Side-chain edits to a minibinder against an EAL domain-containing protein

The starting design is a 66-residue minibinder with three helices, modelled against an EAL domain-containing protein. All structures and outcomes here are computed predictions, with no measured affinities behind them.

Target sequence: MTTSASLVDDLREAVASGGLSIAYQPQFALGPGGVSSAPVAVEGLCRWTRGPDDEVPPSTFIPIAERADLIEEIDVLMLERGAAQVAAWQQDGHPVGLATNASPSHITFDYADAVIARLEDLSIDPASVTIEITESPSPQLLPVMDGPLQLLRSLGLAISIDDFGSRDTTIEMVEALPIDEIKIDRSLTQRADAAASDFVAGVVERAARYGWRVLAEGIETTADLERAIARGCHRGQGYLLGAPMGVAELERLL

Starting binder sequence: MTRRERRRRYLRELLRRTEEYIERKEAGDDDDESDRDRRYFGNMSVEKARRLKEKVVALIEEVERE

This is the structural model for those sequences.
């Protein structure tokens, strides 16, 4: 019994002890002139290294965390680490924002209160923070999420829907939430065919109507980037622009 | 300040901002809108803003019961 049961216990200990780490993936503004010279925001991404040469990939430990009810605590830890780091960069004169992940299952007033308290303690401008909703919420969660999201938005935070186009989330469901950004899934970013282009064009048209940002994720080639710009995406991220990285590497881009 | 006191304060502020937004839209006067309110309300219709006001009132009442 050394596989998933042992790994769950190790994960609980890492969460409780602050033994998880954070990597940052830069997000850039896109426009007819190309890519911004510095990132406009960084996405905080949880990393878990159990020891030298024992990195547990997110594809392995995130499902374990979900089953063990650890995701809320992980999201809060990543917010705390990411906010502190971004506050430090902003105090050094770098106007870079934070994108931080939140599972719909715990977007509650308790969560919103914790976010607000942390941003106030760090004196971060709320307008520089984006909450990325990590999966399509079930219909039962939509009414529960509305109040907390309205509160966060009212203070200036942006709300983003992640991985749009990879799941059964419809644009009508997204319109029912108080959002500010849609992240286009990598599978659509990387397709050049007419169906993918028409889908993204529909999202961009809707975004213009409602004042949303559109972010293309999974930009891995120059063709992906050129397509995202031609499609009218406002921001982009992906390995071409920068893989998830540590503080020292990210600072070279600031 | 407790988390509940902070939430109550921000909800009351949002109520005031929403009432002012409705008044501006009904009067046709967009000149005094702050950048934060412009981003938050956008081009929200008066009908949608009234629904938001009702939600915020309900949330304030809920916090005050606790």
């Amino acid at each position: 019994m050394t596989t998933s049961a042992s790994l769950v216990d190790d994960l609980r200990e890492a969460v409780a002890s602050g033994g998880l780490s954070i990597a940052y993936q830069p997000q850039f503004a896109l426009g007819p002139g190309g890519v911004s010279s510095a990132p406009v925001a960084v996405e905080g991404l949880c990393r878990w290294t159990r020891g030298p040469d024992d990195e547990v990939p997110p594809s392995t430990f995130i499902p374990i965390a979900e089953r063990a009810d650890l995701i809320e605590e992980i999201d809060v830890l990543m917010l705390e680490r990411g906010a502190a780091q971004v506050a430090a960069w902003q105090q050094d004169g770098h106007p870079v924002g934070l994108a931080t992940n939140a599972s719909p299952s715990h977007i509650t007033f308790d969560y919103a209160d914790a976010v607000i308290a942390r941003l106030e303690d760090l004196s971060i401008d709320p307008a520089s923070v984006t909450i990325e909703i990590t999966e399509s919420p079930s219909p039962q969660l939509l009414p529960v999420m509305d109040g907390p999201l309205q509160l966060l938005r009212s203070l200036g935070l942006a709300i983003s829907i992640d991985d749009f186009g990879s799941r059964d989330t419809t644009i009508e469901m997204v319109e029912a939430l108080p959002i500010d950004e849609i992240k286009i899934d990598r599978s659509l970013t990387q397709r050049a065919d007419a169906a993918a282009s028409d889908f993204v064009a529909g999202v961009v048209e809707r975004a213009a109507r409602y004042g949303w940002r559109v972010l293309a994720e999974g930009i891995e080639t120059t063709a992906d980037l050129e397509r995202a710009i031609a499609r009218g995406c406002h921001r982009g991220q992906g390995y071409l622009l920068g893989a998830p990285m540590g503080v020292a590497e990210l600072e070279r881009l600031l | 300040m407790t988390r509940r006191e902070r939430r109550r304060r921000y909800l009351r502020e949002l109520l005031r901002r929403t009432e002012e937004y409705i008044e501006r839209k009904e009067a046709g006067d967009d000149d005094d809108e702050s950048d934060r309110d412009r981003r938050y309300f956008g081009n929200m219709s008066v009908e949608k803003a009234r629904r938001l006001k009702e939600k915020v009132v309900a949330l304030i009442e809920e916090v005050e019961r606790e």

The binder lies mainly across two helical stretches of the target, F109 to E120 and D146 to L155. On binder helix 1, R3 rests against target D113 and A114, R7 forms a salt bridge with D113, and R6 and R9 form salt bridges with E120. Further along that helix, Y10 lies against target I116, E120 and L155, while L14 and R17 meet S154. Binder Y40, on helix 2, sits by target Q150, R153 and S154. On helix 3, binder K55 pairs with target D146 and L59 touches F109. Each round edits the working design, meaning the best one so far, and is judged against it.

Round 1. K55->E yields a binder predicted to grip the target far less firmly than the working design. The original lysine, on helix 3, forms a salt bridge with target D146, and the variant has no reliably modelled position on the target. Glutamate would turn an attractive pair into two neighboring negative charges, which plausibly explains the loss. The edit is dropped.

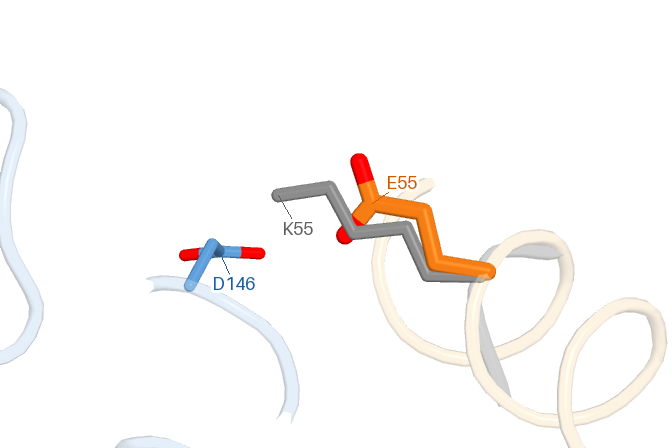
K55->E beside target D146, with the variant overlaid on the earlier pose, the old side chain in gray, the new one in orange and target residues in blue. These views use one predicted model apiece and draw its polar contacts as dashes; the text follows the consensus of the predictions, so the two can differ.

Round 2. After R17->E, the binder likely binds much more loosely. Arginine at this helix 1 position hydrogen-bonds to the backbone of target S154, whereas the glutamate variant cannot be placed with confidence. Arginine is long and can donate hydrogen bonds to a backbone carbonyl. The shorter glutamate ordinarily only accepts them, so it probably cannot maintain the link. R17 stays.

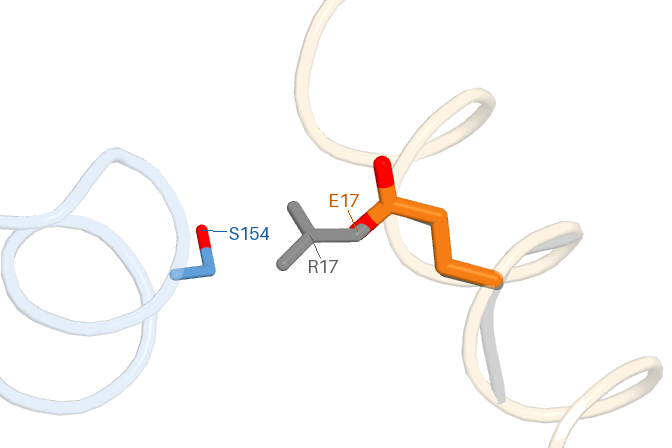
R17->E near target S154, with the variant overlaid on the earlier pose.

Round 3. In the presence of R7->H and R17->Y, both on helix 1, predicted binding appears greatly diminished. In the working design, R7 lies against target F109 and pairs with D113, while R17 reaches the S154 backbone. No dependable arrangement emerges for the variant. Histidine is shorter than arginine and mostly uncharged, and tyrosine replaces a flexible tip with a rigid ring. Either change could be responsible, and neither is kept.

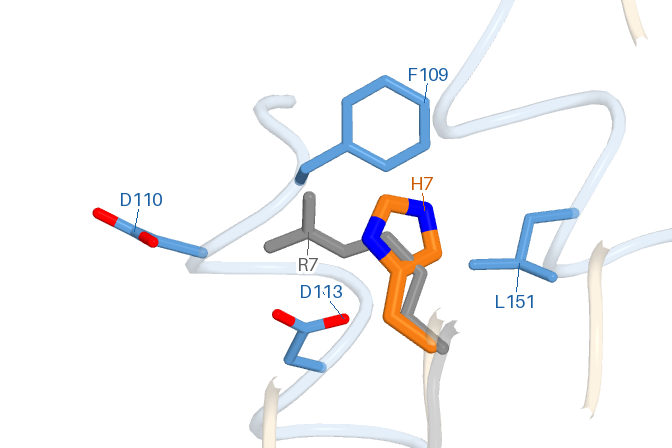
R7->H among target F109, D110, D113 and L151, with the variant overlaid on the earlier pose.

Round 4. R36->L is expected to strengthen the complex with the target. The arginine on helix 2 only grazes target S154 and L155, while the leucine settles against L155. A compact hydrocarbon side chain seems a better partner for this nonpolar spot than a long, charged one. The gain comes even though binder Y10 no longer packs against target E120. The edit is carried into the working design.

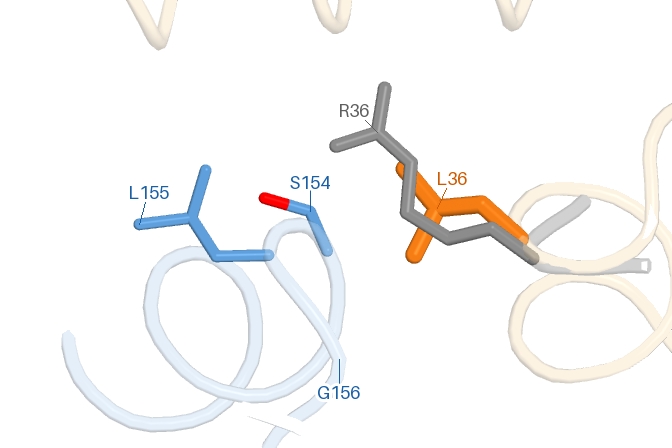
R36->L beside target S154, L155 and G156.

Round 5. L36->Y is predicted to be strongly unfavorable for binding. The tyrosine gives up leucine's contact with target L155, instead leaning on S154 and hydrogen-bonding to its backbone. Elsewhere, binder R17 loses its own bond to that backbone, and R3 loses touch with target A114. The larger ring may compete with R17 for S154, so that a new hydrogen bond comes at the expense of existing contacts. L36 is retained.

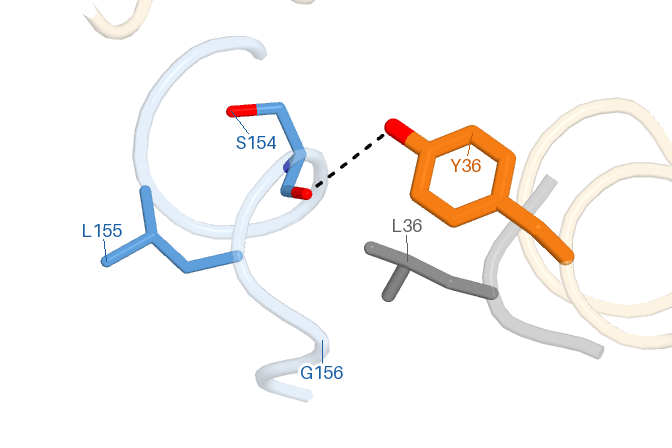
L36->Y beside target S154, L155 and G156.

Round 6. The prediction for Y40->I is a large loss of binding. Tyrosine on helix 2 hydrogen-bonds to target Q150, lies against R153 and S154, and makes a backbone hydrogen bond with R153. With isoleucine, the binder's placement becomes uncertain. A short, branched side chain probably cannot cover the surface that a flat aromatic ring does, and it is also less comfortable in a helix. Y40 stays.

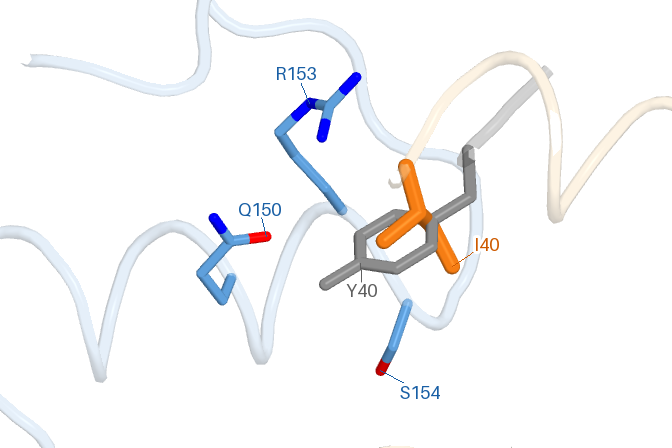
Y40->I beside target Q150, R153 and S154.

Round 7. L36->D yields a binder expected to hold the target far less firmly. The model offers no trustworthy binding geometry once the leucine that meets target L155 is replaced. Aspartate would bring a short, charged group that is costly to shield from water up to a hydrophobic side chain. Taken with the arginine and tyrosine results, this suggests that position 36 suits a medium-sized aliphatic residue. The edit is discarded.

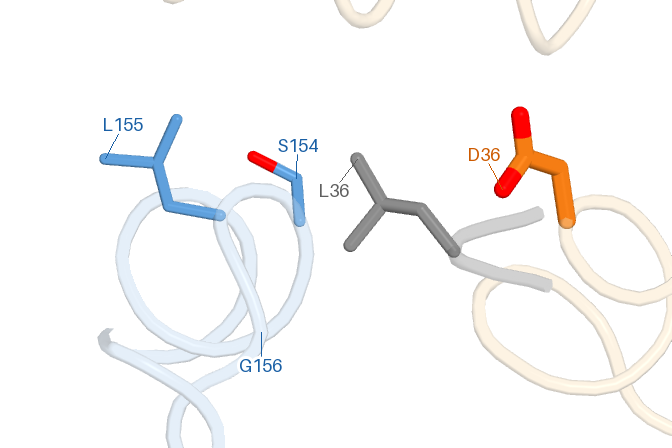
L36->D near target S154, L155 and G156, with the variant overlaid on the earlier pose.

Round 8. After Y10->L and L59->W, the binder is predicted to bind much more tightly. On helix 1, L10 gives up tyrosine's hydrogen bond to target E120, keeps the contacts with I116 and L155, and adds L151. On helix 3, W59 still touches target F109 and now also spreads over D146, G147 and Q150. Elsewhere, binder R7 gains a salt bridge with target D110, R17 comes to rest on S154, and R39 on G156. Leucine may nest better among the target's aliphatic side chains, and the broad tryptophan ring may exploit the room left by G147, which has no side chain. Their separate contributions are unknown, and both edits enter the working design.

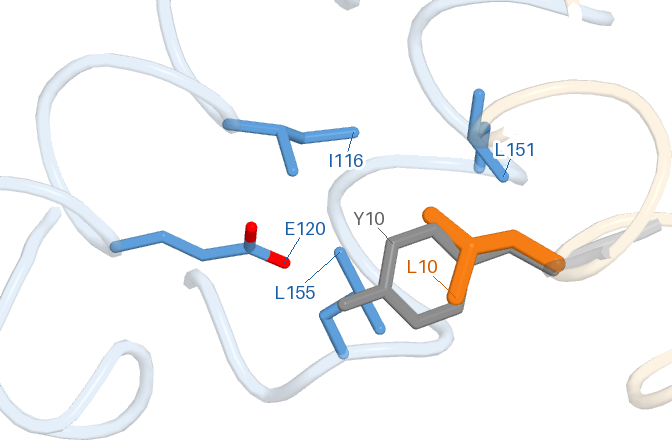
Y10->L among target I116, E120, L151 and L155.

Round 9. In the presence of Y40->F, modelled binding appears essentially unaffected. Removing the hydroxyl removes the hydrogen bond to target Q150, but the ring still lies against Q150, R153 and S154, and the backbone bond with R153 survives. Binder R17 also stops packing against S154. Set beside the isoleucine result, this implies that the aromatic ring matters more than its hydroxyl. The working design keeps Y40.

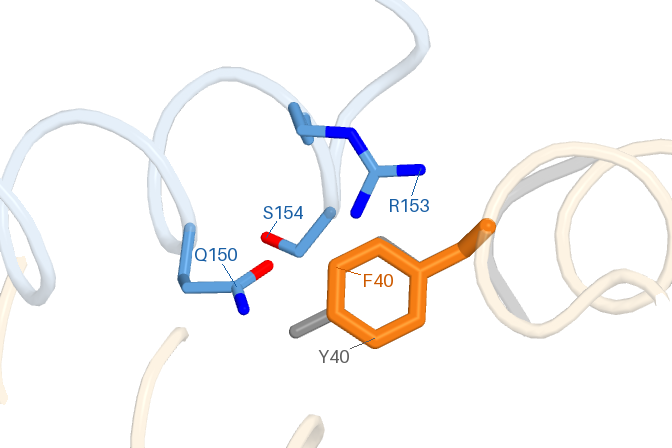
Y40->F beside target Q150, R153 and S154.

Round 10. R3->K is expected to leave the complex about as stable as before. Near the start of helix 1, arginine touches target D113 and A114, while lysine touches only D113. Binder R39 meanwhile picks up a contact with target A127. Lysine preserves a positive charge beside the acidic D113, which may be why the exchange is tolerated. With no clear gain, R3 remains.

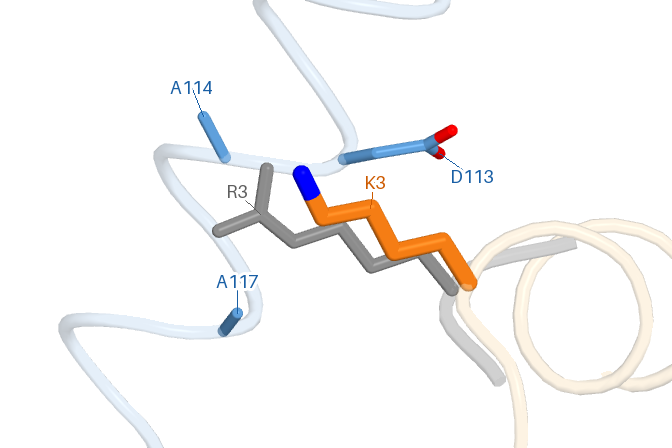
R3->K near target D113, A114 and A117.

Round 11. L14->Q together with R39->L is predicted to be highly unfavorable for binding. In the working design, L14 on helix 1 rests on target S154, and R39 on helix 2 lies against G156 in a target loop and hydrogen-bonds to its backbone. The variant has no convincing docked position. Leucine at 39 would relieve a close approach to the like-charged target R213, but its side chain cannot hydrogen-bond, and glutamine makes position 14 more polar. The cost cannot be assigned to either edit alone, and both are dropped.

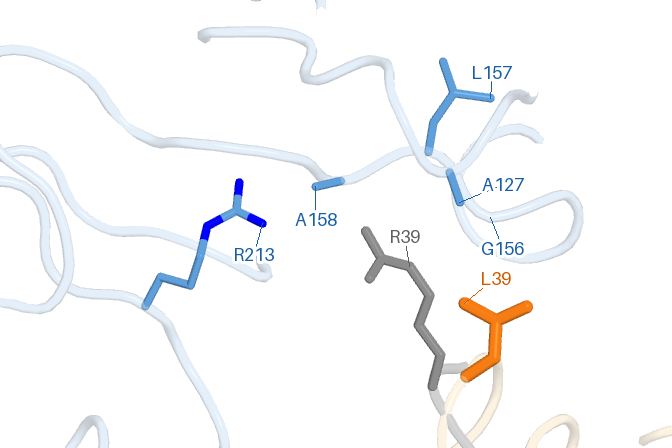
R39->L near target A127, G156, L157, A158 and R213, with the variant overlaid on the earlier pose.

Round 12. The computed result for R6->F with L52->A is a loss of binding. On helix 1, phenylalanine touches target I116 and E120 but lacks arginine's salt bridge with E120 and its contact with A117. On helix 3, alanine makes no consistent contact with the target, where leucine reached Q150. Binder Y40 also loses its backbone bond with target R153. The new aromatic contact apparently does not offset these losses, although the edits are not tested separately. Neither is kept.

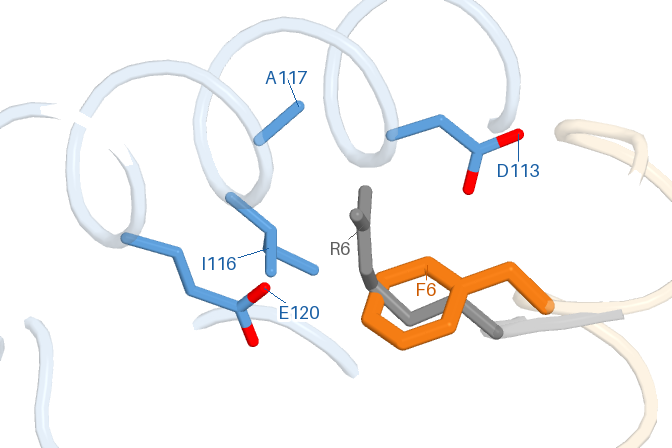
R6->F among target D113, I116, A117 and E120.

Round 13. R51->V yields a binder predicted to grip the target about as firmly as the working design. Neither side chain at this helix 3 position is in sustained contact with the target, which probably explains why so different a residue has so little effect. Binder R39 again picks up target A127 without an evident benefit. R51 is retained.

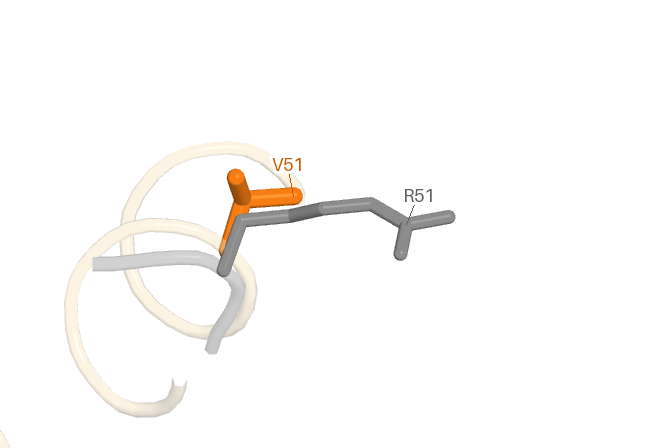
R51->V, with no target residue near enough to be drawn.

Round 14. After L14->R and Y40->E, the binder likely binds far more loosely. The edits remove the leucine against target S154 and the ring that spans Q150, R153 and S154, and the resulting complex cannot be modelled with confidence. Glutamate might in principle pair with target R153, but no benefit shows. The result fits a need for an aromatic residue at 40, though the new charge at 14 could also be responsible. Both edits are discarded.

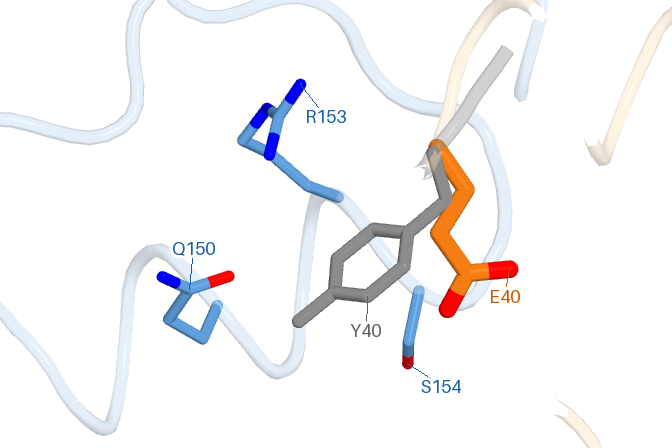
Y40->E beside target Q150, R153 and S154.

Round 15. In the presence of R3->E and L10->F, predicted binding appears sharply diminished. E3 loses target A114 and places a negative charge close to D113. F10 keeps target I116 and L155 but, like the original tyrosine, does not engage L151. On helix 2, L36 loses target L155, R39 stops packing against G156, and Y40 stops packing against Q150. Charge repulsion, a ring too bulky to seat well, or both may shift the binder. Neither edit is carried forward.

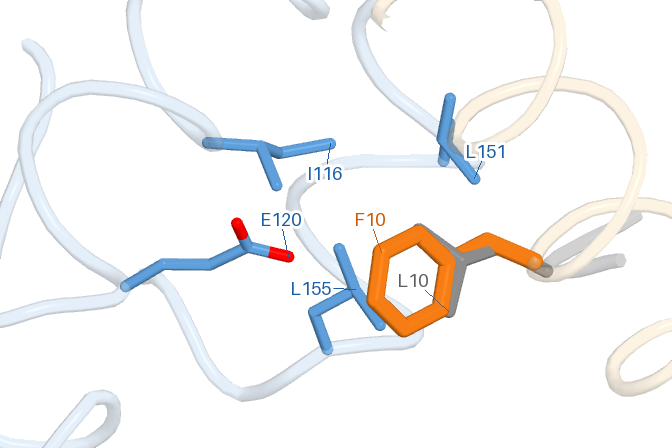
L10->F among target I116, E120, L151 and L155.

The best design overall is that of round 8, which carries R36->L, Y10->L and L59->W. Its interface is modelled with confidence, and it is predicted to bind far better than the starting design.

Final binder sequence: MTRRERRRRLLRELLRRTEEYIERKEAGDDDDESDLDRRYFGNMSVEKARRLKEKVVAWIEEVERE

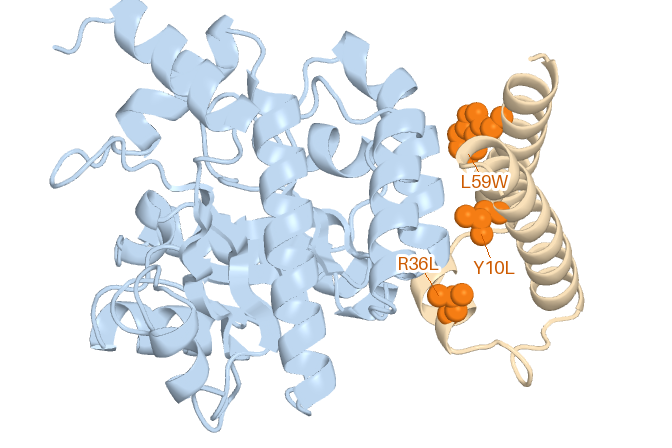
The whole final complex, with the target in pale blue, the binder in pale orange and the side chains that differ from the start as orange spheres.

For this target, the predictions favor a nonpolar center flanked by basic residues. Leucines at binder positions 10, 11 and 36 cover the patch formed by target I116, L151 and L155, with L14 beside them on S154. Position 40 favors an aromatic ring, tyrosine or phenylalanine, across target Q150, R153 and S154. Tryptophan at 59 spans target F109 and the surface around G147, though its benefit is seen only together with L10.

Around this center, the favored design sets R6 against target E120, R7 against D110 and D113, and K55 against D146, with arginine or lysine at position 3. R17 and R39 bond to the target backbone at S154 and G156. The support for R6, R7, L14 and R39 comes only from paired edits, while position 51 tolerates valine. The predictions argue against acidic residues at 17, 36 and 55, tyrosine at 36 and isoleucine at 40, and more tentatively against an acidic residue at 3 or an aromatic ring at 10.